Nanobody mutations at the surface of an NfeD-like domain

The target is an NfeD-like C-terminal domain-containing protein from Actinomycetes, and the sequence used may be one domain of it. Its site combines strands that expose hydrophobic side chains and backbone with loops that carry acidic residues.

Target sequence: MAADVIGKYARVTAAIKPGHLGEVVIEVRAGTERFLARAADSEAVIPKHAQVLVVGSLGGRTVEVVTV

Starting nanobody (VHH): EVQLVESGGGVVQPGGSLRLSCAASGFTSSSYTMYWYRQAAGIERELIASIRSNGDADYVKSVKGRFTISRDNSENTMYLQMNSLRAEDTGLYYCAKLNRAAIRRGLPSREPHLYWGQGTLVTVSS

Computed backbone of the complex, before any changes:
């Protein structure tokens, strides 16, 4: 679940923008899983393909991320 | 100027408890997500816990149920209560906040774009 992904790196597959959730993929033991994502810095723009660290879970398969 | 000062580390037996503090200055820590990281000898820093401005907290699997992150907004201070400590918890513990300058530059990094303090050492041994 979301707690199992905290602390993992992920790749952005849909850009994250202020006020707009993006999407990341995270490698888990059964392959990869997609999550909606927002940046921990609410003003950040994180482009597609960027590497990020998952730092939190907001529920609803939505994670919070920090750029690397 | 932004400063993060960790304290409260020490030597403790397995099964014991410690409470770490992170005194923040130069910004209002309750307005930001704050983090705890740790670094064992010979490995990279690892995220262990976060607390968002609304008080919601997240933990990595290895500490969930044993560690509690909290904050005292009147003292601009964040805490990490560590219970049921194990030898594997030994390491240097850092508090951290977003490094907005690094985020805005967008330059590649080996580490997340966070600002860290100097750390406080926790040793769990018999």
């Amino acid at each position: 679940m979301a707690a199992d992904v905290i602390g993992k790196y992920a790749r952005v597959t849909a850009a994250i923008k202020p006020g707009h959730l993006g999407e990341v993929v995270i490698e888990v033991r059964a392959g990869t899983e997609r999550f909606l994502a927002r940046a921990a810095d609410s003003e950040a723009v994180i482009p597609k393909h960027a590497q990020v660290l998952v730092v939190g879970s907001l529920g609803g398969r939505t994670v919070e991320v920090v750029t690397v | 100027e932004v400063q993060l000062v960790e304290s409260g580390g020490g030597v403790v037996q397995p099964g014991g408890s410690l409470r770490l503090s992170c005194a923040a200055s130069g910004f209002t820590s309750s307005s930001y997500t704050m983090y705890w990281y740790r670094q064992a000898a010979g490995i990279e820093r690892e995220l262990i816990a976060s607390i968002r401005s609304n008080g919601d907290a997240d933990y990595v699997k290895s500490v969930k149920g044993r560690f509690t992150i909290s904050r005292d907004n009147s003292e601009n201070t964040m805490y990490l209560q560590m219970n049921s400590l194990r030898a594997e918890d030994t390491g240097l513990y850092y508090c951290a906040k977003l490094n907005r300058a690094a985020i805005r530059r967008g330059l590649p990094s080996r580490e997340p774009h966070l600002y860290w303090g100097q750390g406080t050492l926790v040793t769990v041994s018999s």

Every structure and binding effect here is computed rather than measured. Numbering is sequential along each chain, with no antibody scheme, and residues belong to the nanobody unless marked as the target's.

At the start, framework residues Y37, L47 and V60 rest on target L53, V55 and I6, respectively. CDR2 lies along target V55 to L58, while CDR3 reaches target A40, D41 and V66 to V68. Each design is made from the best so far, the incumbent, and replaces it only by ranking higher.

Y35 in CDR1 rests on target V55, while D58 in CDR2 touches target I6 and G56 and hydrogen-bonds to the backbone of target S57. Should Y35R + D58F bind worse than the starting design?

Prediction: Yes, far worse. No reliable pose emerges. Putting a charge against valine and removing a hydrogen-bonding group could both be costly, but this design cannot separate them.

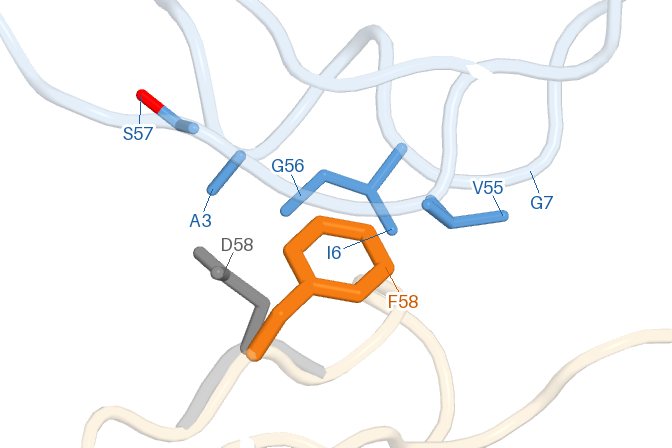
D58F is overlaid on the earlier pose, with the old side chain gray, the new one orange and target residues, including I6, G56 and S57, blue. Each close-up shows one of several predicted models, with close polar atoms joined by dashes; a bond that most other predictions lack is treated as absent in the text.

P108 in CDR3 has no lasting contact with the target. Does P108L reduce binding?

Prediction: Yes, it reduces it. The binding pose becomes uncertain. Proline may help shape the loop, but the contacts do not explain the loss.

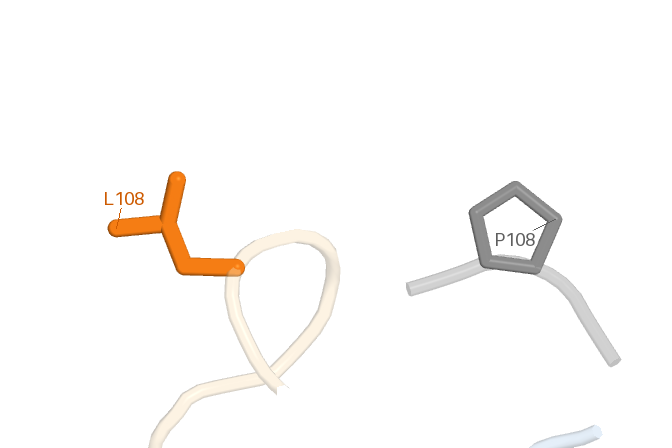
P108L is overlaid on the earlier pose, with no target residue near enough to draw.

In CDR3, L98 sits against target A40, D41 and V66, and R104 forms a salt bridge with target D41. Does the nanobody bind better with L98A + R104K?

Prediction: No, worse. The complex cannot be modelled with confidence. Alanine offers less packing surface, and lysine keeps the charge but changes its geometry, so either may contribute.

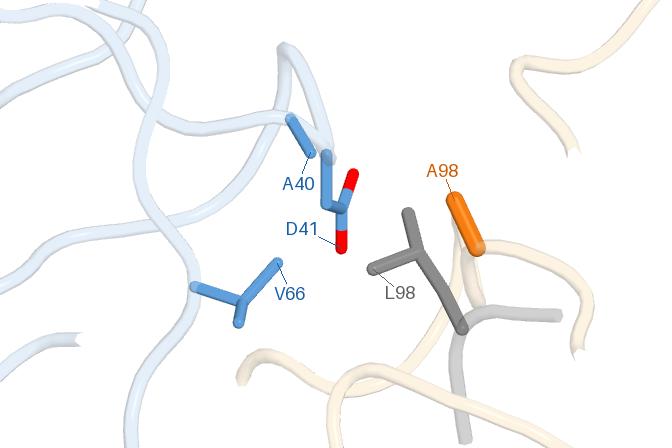
L98A is shown beside target A40, D41 and V66.

L114 in CDR3 leans on target V66, while P108 has no steady partner. Should P108L + L114Y bind worse than the incumbent?

Prediction: No, it should bind better, and both mutations carry forward. L108 makes no steady contact, and Y114 only grazes target V66. Elsewhere, R100 loses its salt bridge to target D41, P112 its packing against target L53, and H113 its backbone hydrogen bond with target T67. Since P108L alone ranks worse, the gain points to L114Y, although these contacts do not account for it.

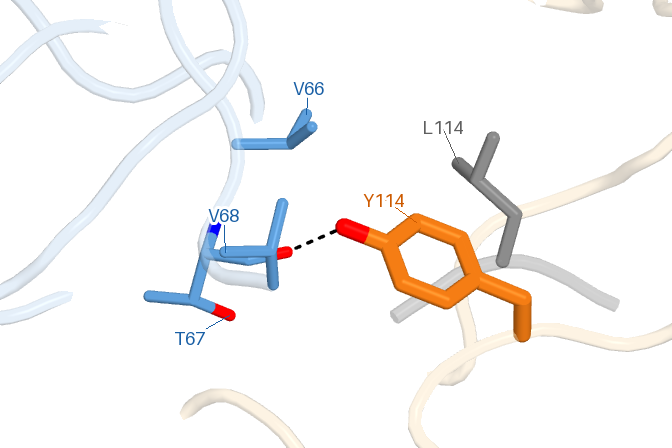
L114Y is shown beside target V66, T67 and V68.

The incumbent's Y114 has only a glancing contact with target V66. Does Y114S reduce binding?

Prediction: Yes, it reduces it. S114 has no stable hold on the target. A larger side chain here may help support CDR3 even when it touches little.

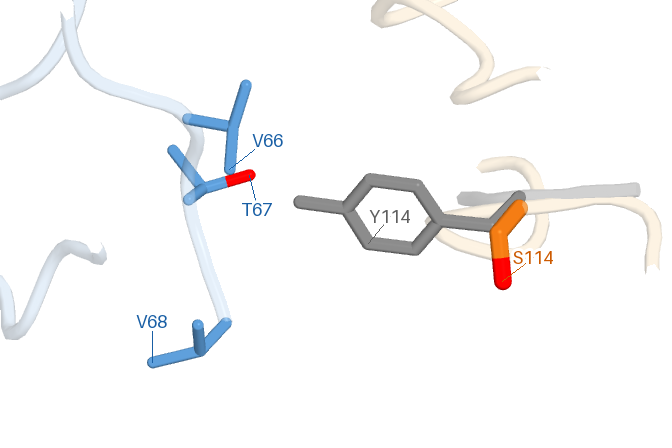
Y114S appears with target V66, T67 and V68.

R52 in CDR2 now forms a salt bridge with target E64, while lying near the positive charge of target R38. Does the nanobody bind better with R52D?

Prediction: No, far worse. There is no dependable pose. Aspartate might seem to suit target R38, but it is much shorter than arginine and probably turns attraction to target E64 into repulsion.

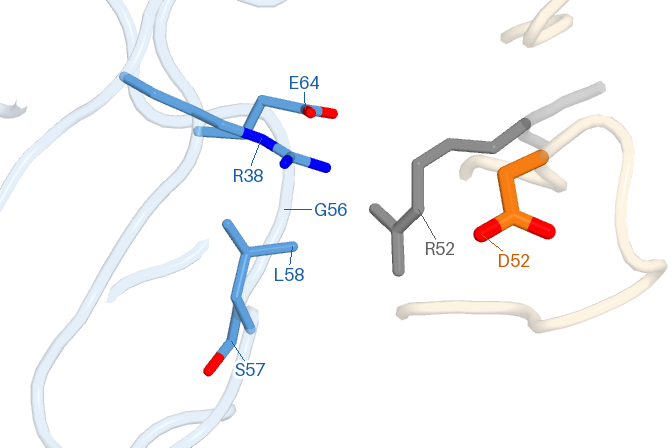
R52D appears with target R38, S57, L58 and E64.

L98 contacts target A40 and V66, and R104 lies against target D41 and E43, making a salt bridge with the former. Should L98K + R104G bind worse than the incumbent?

Prediction: Yes, far worse. The nanobody finds no convincing placement. Lysine may be poorly tolerated on a nonpolar patch, and glycine cannot keep the salt bridge, but their shares of the loss are unknown.

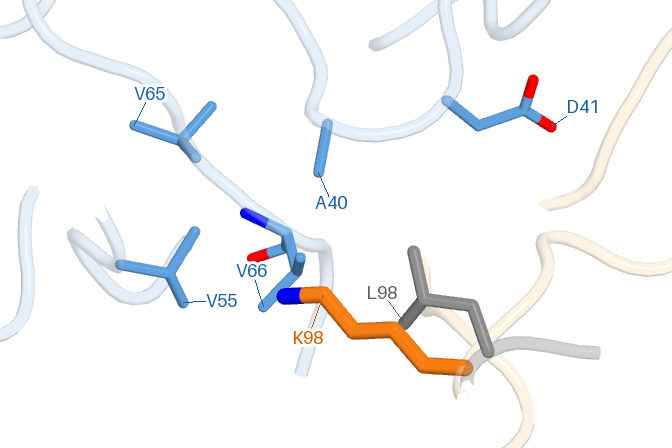
L98K is overlaid on the earlier pose near target A40, D41 and V66.

Y114 still just brushes target V66. Does Y114M reduce binding?

Prediction: No, it increases it, and M114 joins the incumbent. Methionine makes no persistent target contact, so the interface offers no direct explanation. Its long, flexible side chain may settle into the nanobody's own surface in a way that serine cannot.

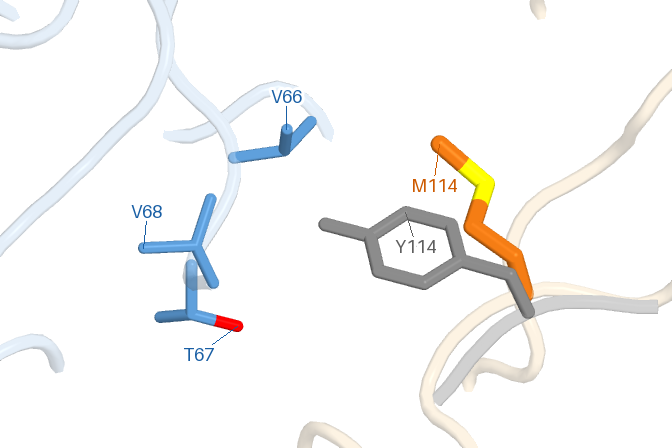
Y114M is shown near target V66, T67 and V68.

S50 in CDR2 hydrogen-bonds to the backbone of target V55. Does the nanobody bind better with S50W?

Prediction: No, far worse. The pose is unresolved. A serine that reaches the target backbone must sit close to it, so tryptophan probably crowds the strand as well as removing the bonding hydroxyl.

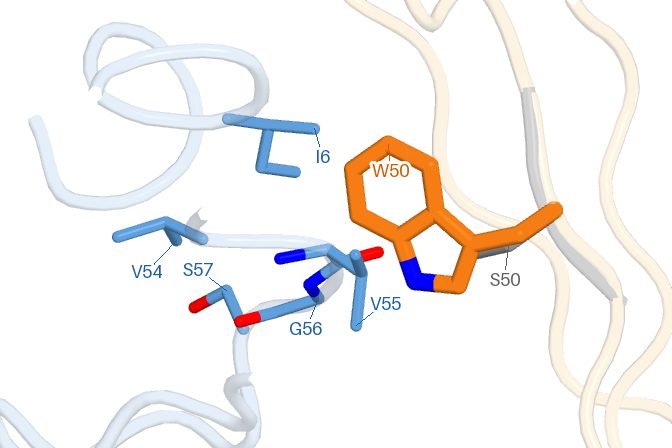
S50W is overlaid on the earlier pose near target I6, V55 and G56.

R52 pairs with target E64, close to target R38. Should R52K bind worse than the incumbent?

Prediction: Yes, far worse. No trustworthy pose results, although the charge is preserved. This suggests that the site needs arginine's reach or its flat guanidinium group, which can donate hydrogen bonds in several directions.

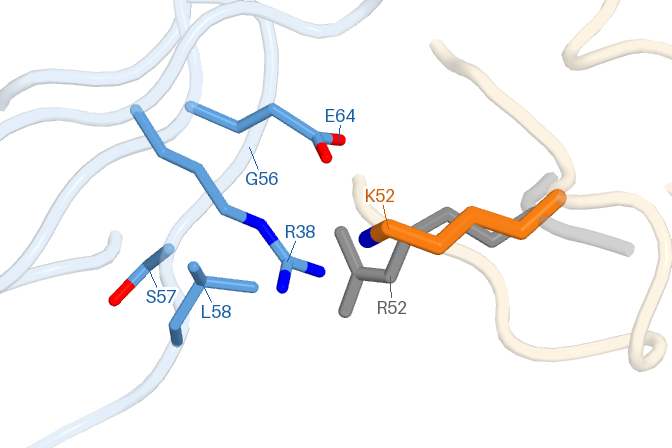
R52K is shown with target R38, S57 and E64.

Y59 in CDR2 lightly touches target A3 and I6, while R52 holds its salt bridge to target E64. Does R52K + Y59H reduce binding?

Prediction: Yes, it reduces it greatly. The placement is again uncertain. R52K alone is enough for a large predicted loss, so Y59H evidently fails to rescue it, and its own effect is unknown.

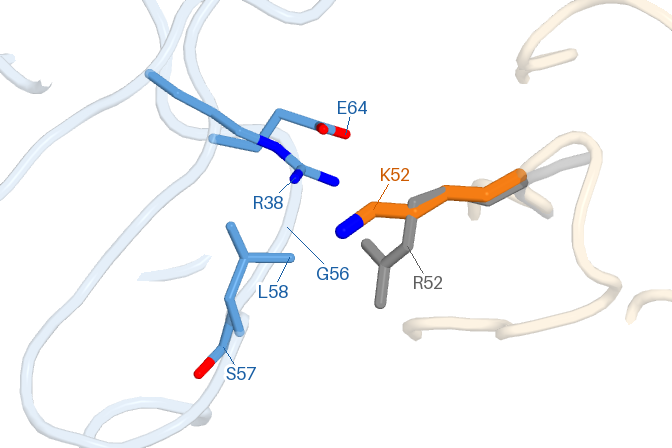
R52K is overlaid on the earlier pose near target R38, S57 and E64.

T33 in CDR1 only just reaches target E64. Does the nanobody bind better with T33R?

Prediction: Yes, better, and R33 is kept. It forms a salt bridge with target E64 and lies against target A40. The longer, positive side chain likely turns a marginal contact into a useful one. D58 now also sits near target E64, a meeting of negative charges that the arginine may help offset.

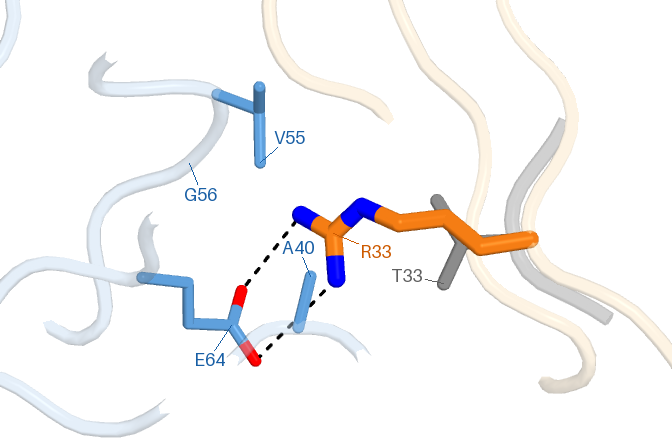
T33R is shown with target A40, V55, G56 and E64.

In the new incumbent, S50 retains its hydrogen bond to the backbone of target V55. Should the S50F design bind worse?

Prediction: Yes, far worse than the incumbent. It yields no reliable complex. Like tryptophan, phenylalanine replaces a small hydroxyl-bearing side chain with a bulky ring, supporting the idea that space here is tight.

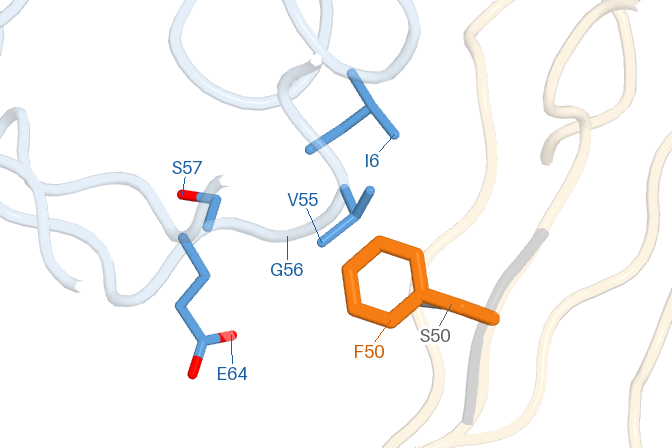
S50F is overlaid on the earlier pose near target V55, G56 and S57.

D58 touches target I6 and G56 and bonds to the backbone of target S57, with the like charge of target E64 nearby. Does D58H reduce binding?

Prediction: Yes, it reduces it sharply. No clear binding pose remains. Histidine could ease the repulsion, but its ring probably cannot reproduce aspartate's fit against the backbone.

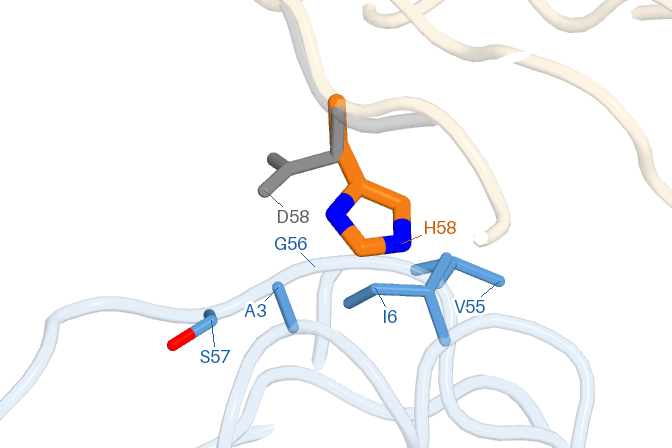
D58H is overlaid on the earlier pose near target I6, G56 and S57.

R52, still near target R38, now hydrogen-bonds to the backbone of target S57 as well as pairing with target E64. Does the nanobody bind better with R52T?

Prediction: No, far worse. The modelled pose is unreliable. Threonine is uncharged and presumably too short for either interaction, and any relief from target R38 does not appear to compensate.

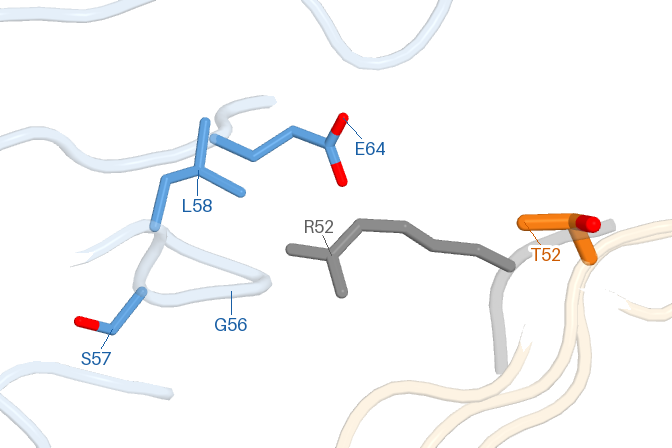
R52T appears with target G56, S57, L58 and E64.

L107 in CDR3 has no regular target contact, while R52 engages target S57 and E64. Should R52F + L107R bind worse than the incumbent?

Prediction: Yes, far worse. The nanobody cannot be placed confidently. Phenylalanine can make neither of arginine's polar interactions, which fits the other losses at position 52, though L107R may also contribute.

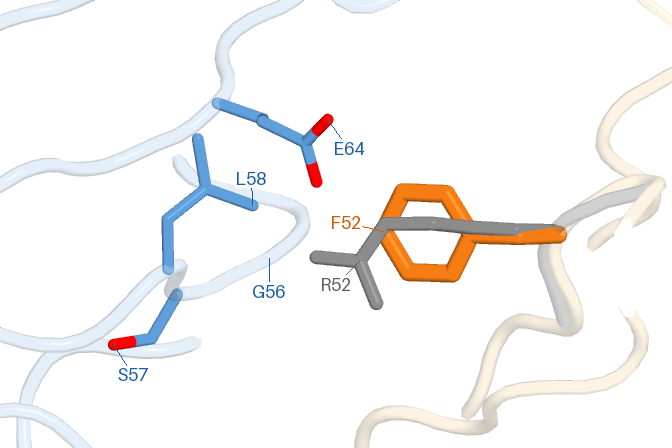
R52F is overlaid on the earlier pose near target S57, L58 and E64.

R52 and D58 both hydrogen-bond to the backbone of target S57, and R52 also pairs with target E64. Does R52K + D58N reduce binding?

Prediction: Yes, by a large margin. N58 preserves the backbone bond and the packing against target I6 and G56, without the charge conflict with target E64. K52 keeps the salt bridge and stays near target R38, but loses its backbone bond. Together with R52K alone, this suggests that a salt bridge is insufficient at position 52. The effect of D58N is not isolated.

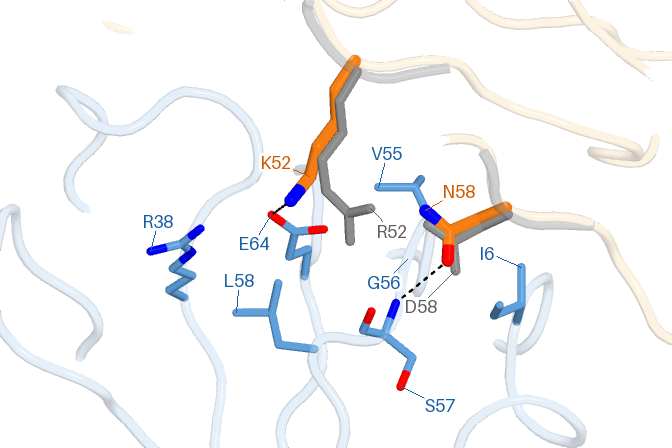
R52K + D58N is shown with target I6, R38, G56, S57 and E64.

Neither S29 in CDR1 nor M114 in CDR3 touches the target consistently. Does the nanobody bind better with S29F + M114Y?

Prediction: Yes, better, and both mutations are kept. Y114 now hydrogen-bonds to the backbone of target T67, F29 has no steady contact, and R100 stops packing against target D41. The new bond may help, but methionine outranks tyrosine in the earlier background, so S29F or the presence of R33 may matter. Neither mutation can take sole credit.

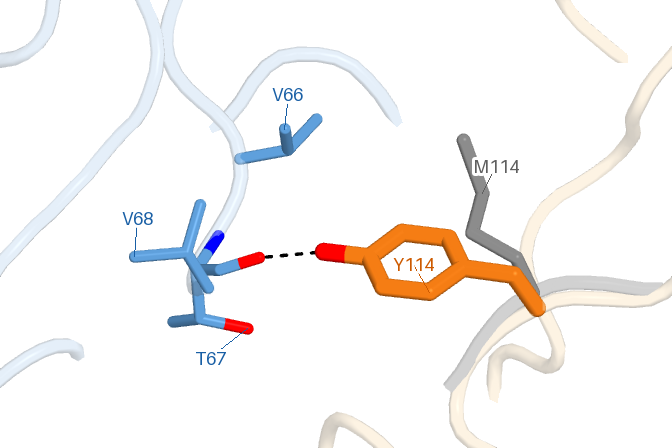
M114Y is shown beside target V66, T67 and V68.

This last design is the best overall, differing from the start by S29F + T33R + P108L + L114Y. It is predicted to bind far better than the start, and its interface is modelled with confidence.

Final sequence: EVQLVESGGGVVQPGGSLRLSCAASGFTFSSYRMYWYRQAAGIERELIASIRSNGDADYVKSVKGRFTISRDNSENTMYLQMNSLRAEDTGLYYCAKLNRAAIRRGLLSREPHYYWGQGTLVTVSS

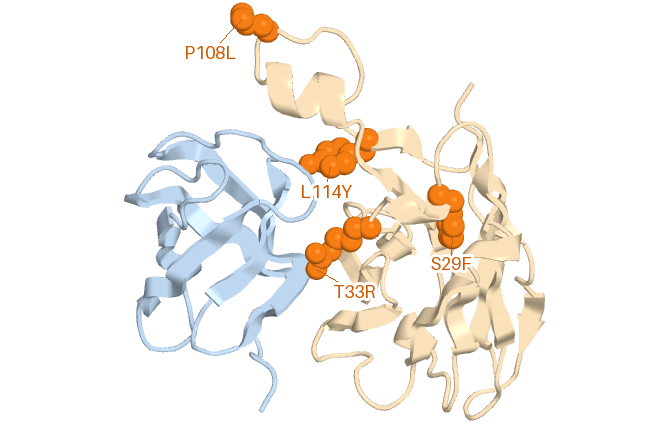
The whole final complex shows the target in pale blue and the nanobody in pale orange, with side chains that differ from the start as orange spheres.

The predictions favor a nanobody that fits closely against the backbone of target V55 to S57 and brings positive charge to target E64. That means a small hydrogen-bonding serine at 50, arginine specifically at 52, aspartate at 58 and another arginine at 33. Around them, Y35, Y37, L47 and V60 cover the hydrophobic target residues I6, L53 and V55, although none is varied alone. In CDR3, L98 supplies nonpolar bulk against target D41 and V66, and R100 bonds to the backbone of target D41. Position 114 does best with tyrosine or methionine, apparently depending on the rest of the sequence. F29 and L108 are carried along without evidence that either helps by itself.

The predictions disfavor aromatic rings at 50 or 58, serine at 114 and every tested replacement of R52, even lysine. They also caution, from paired mutations only, against positive charge at 35 or 98 and against shrinking L98. A nearby like charge is a poor reason to replace a residue whose modelled hydrogen bonds already suit this target.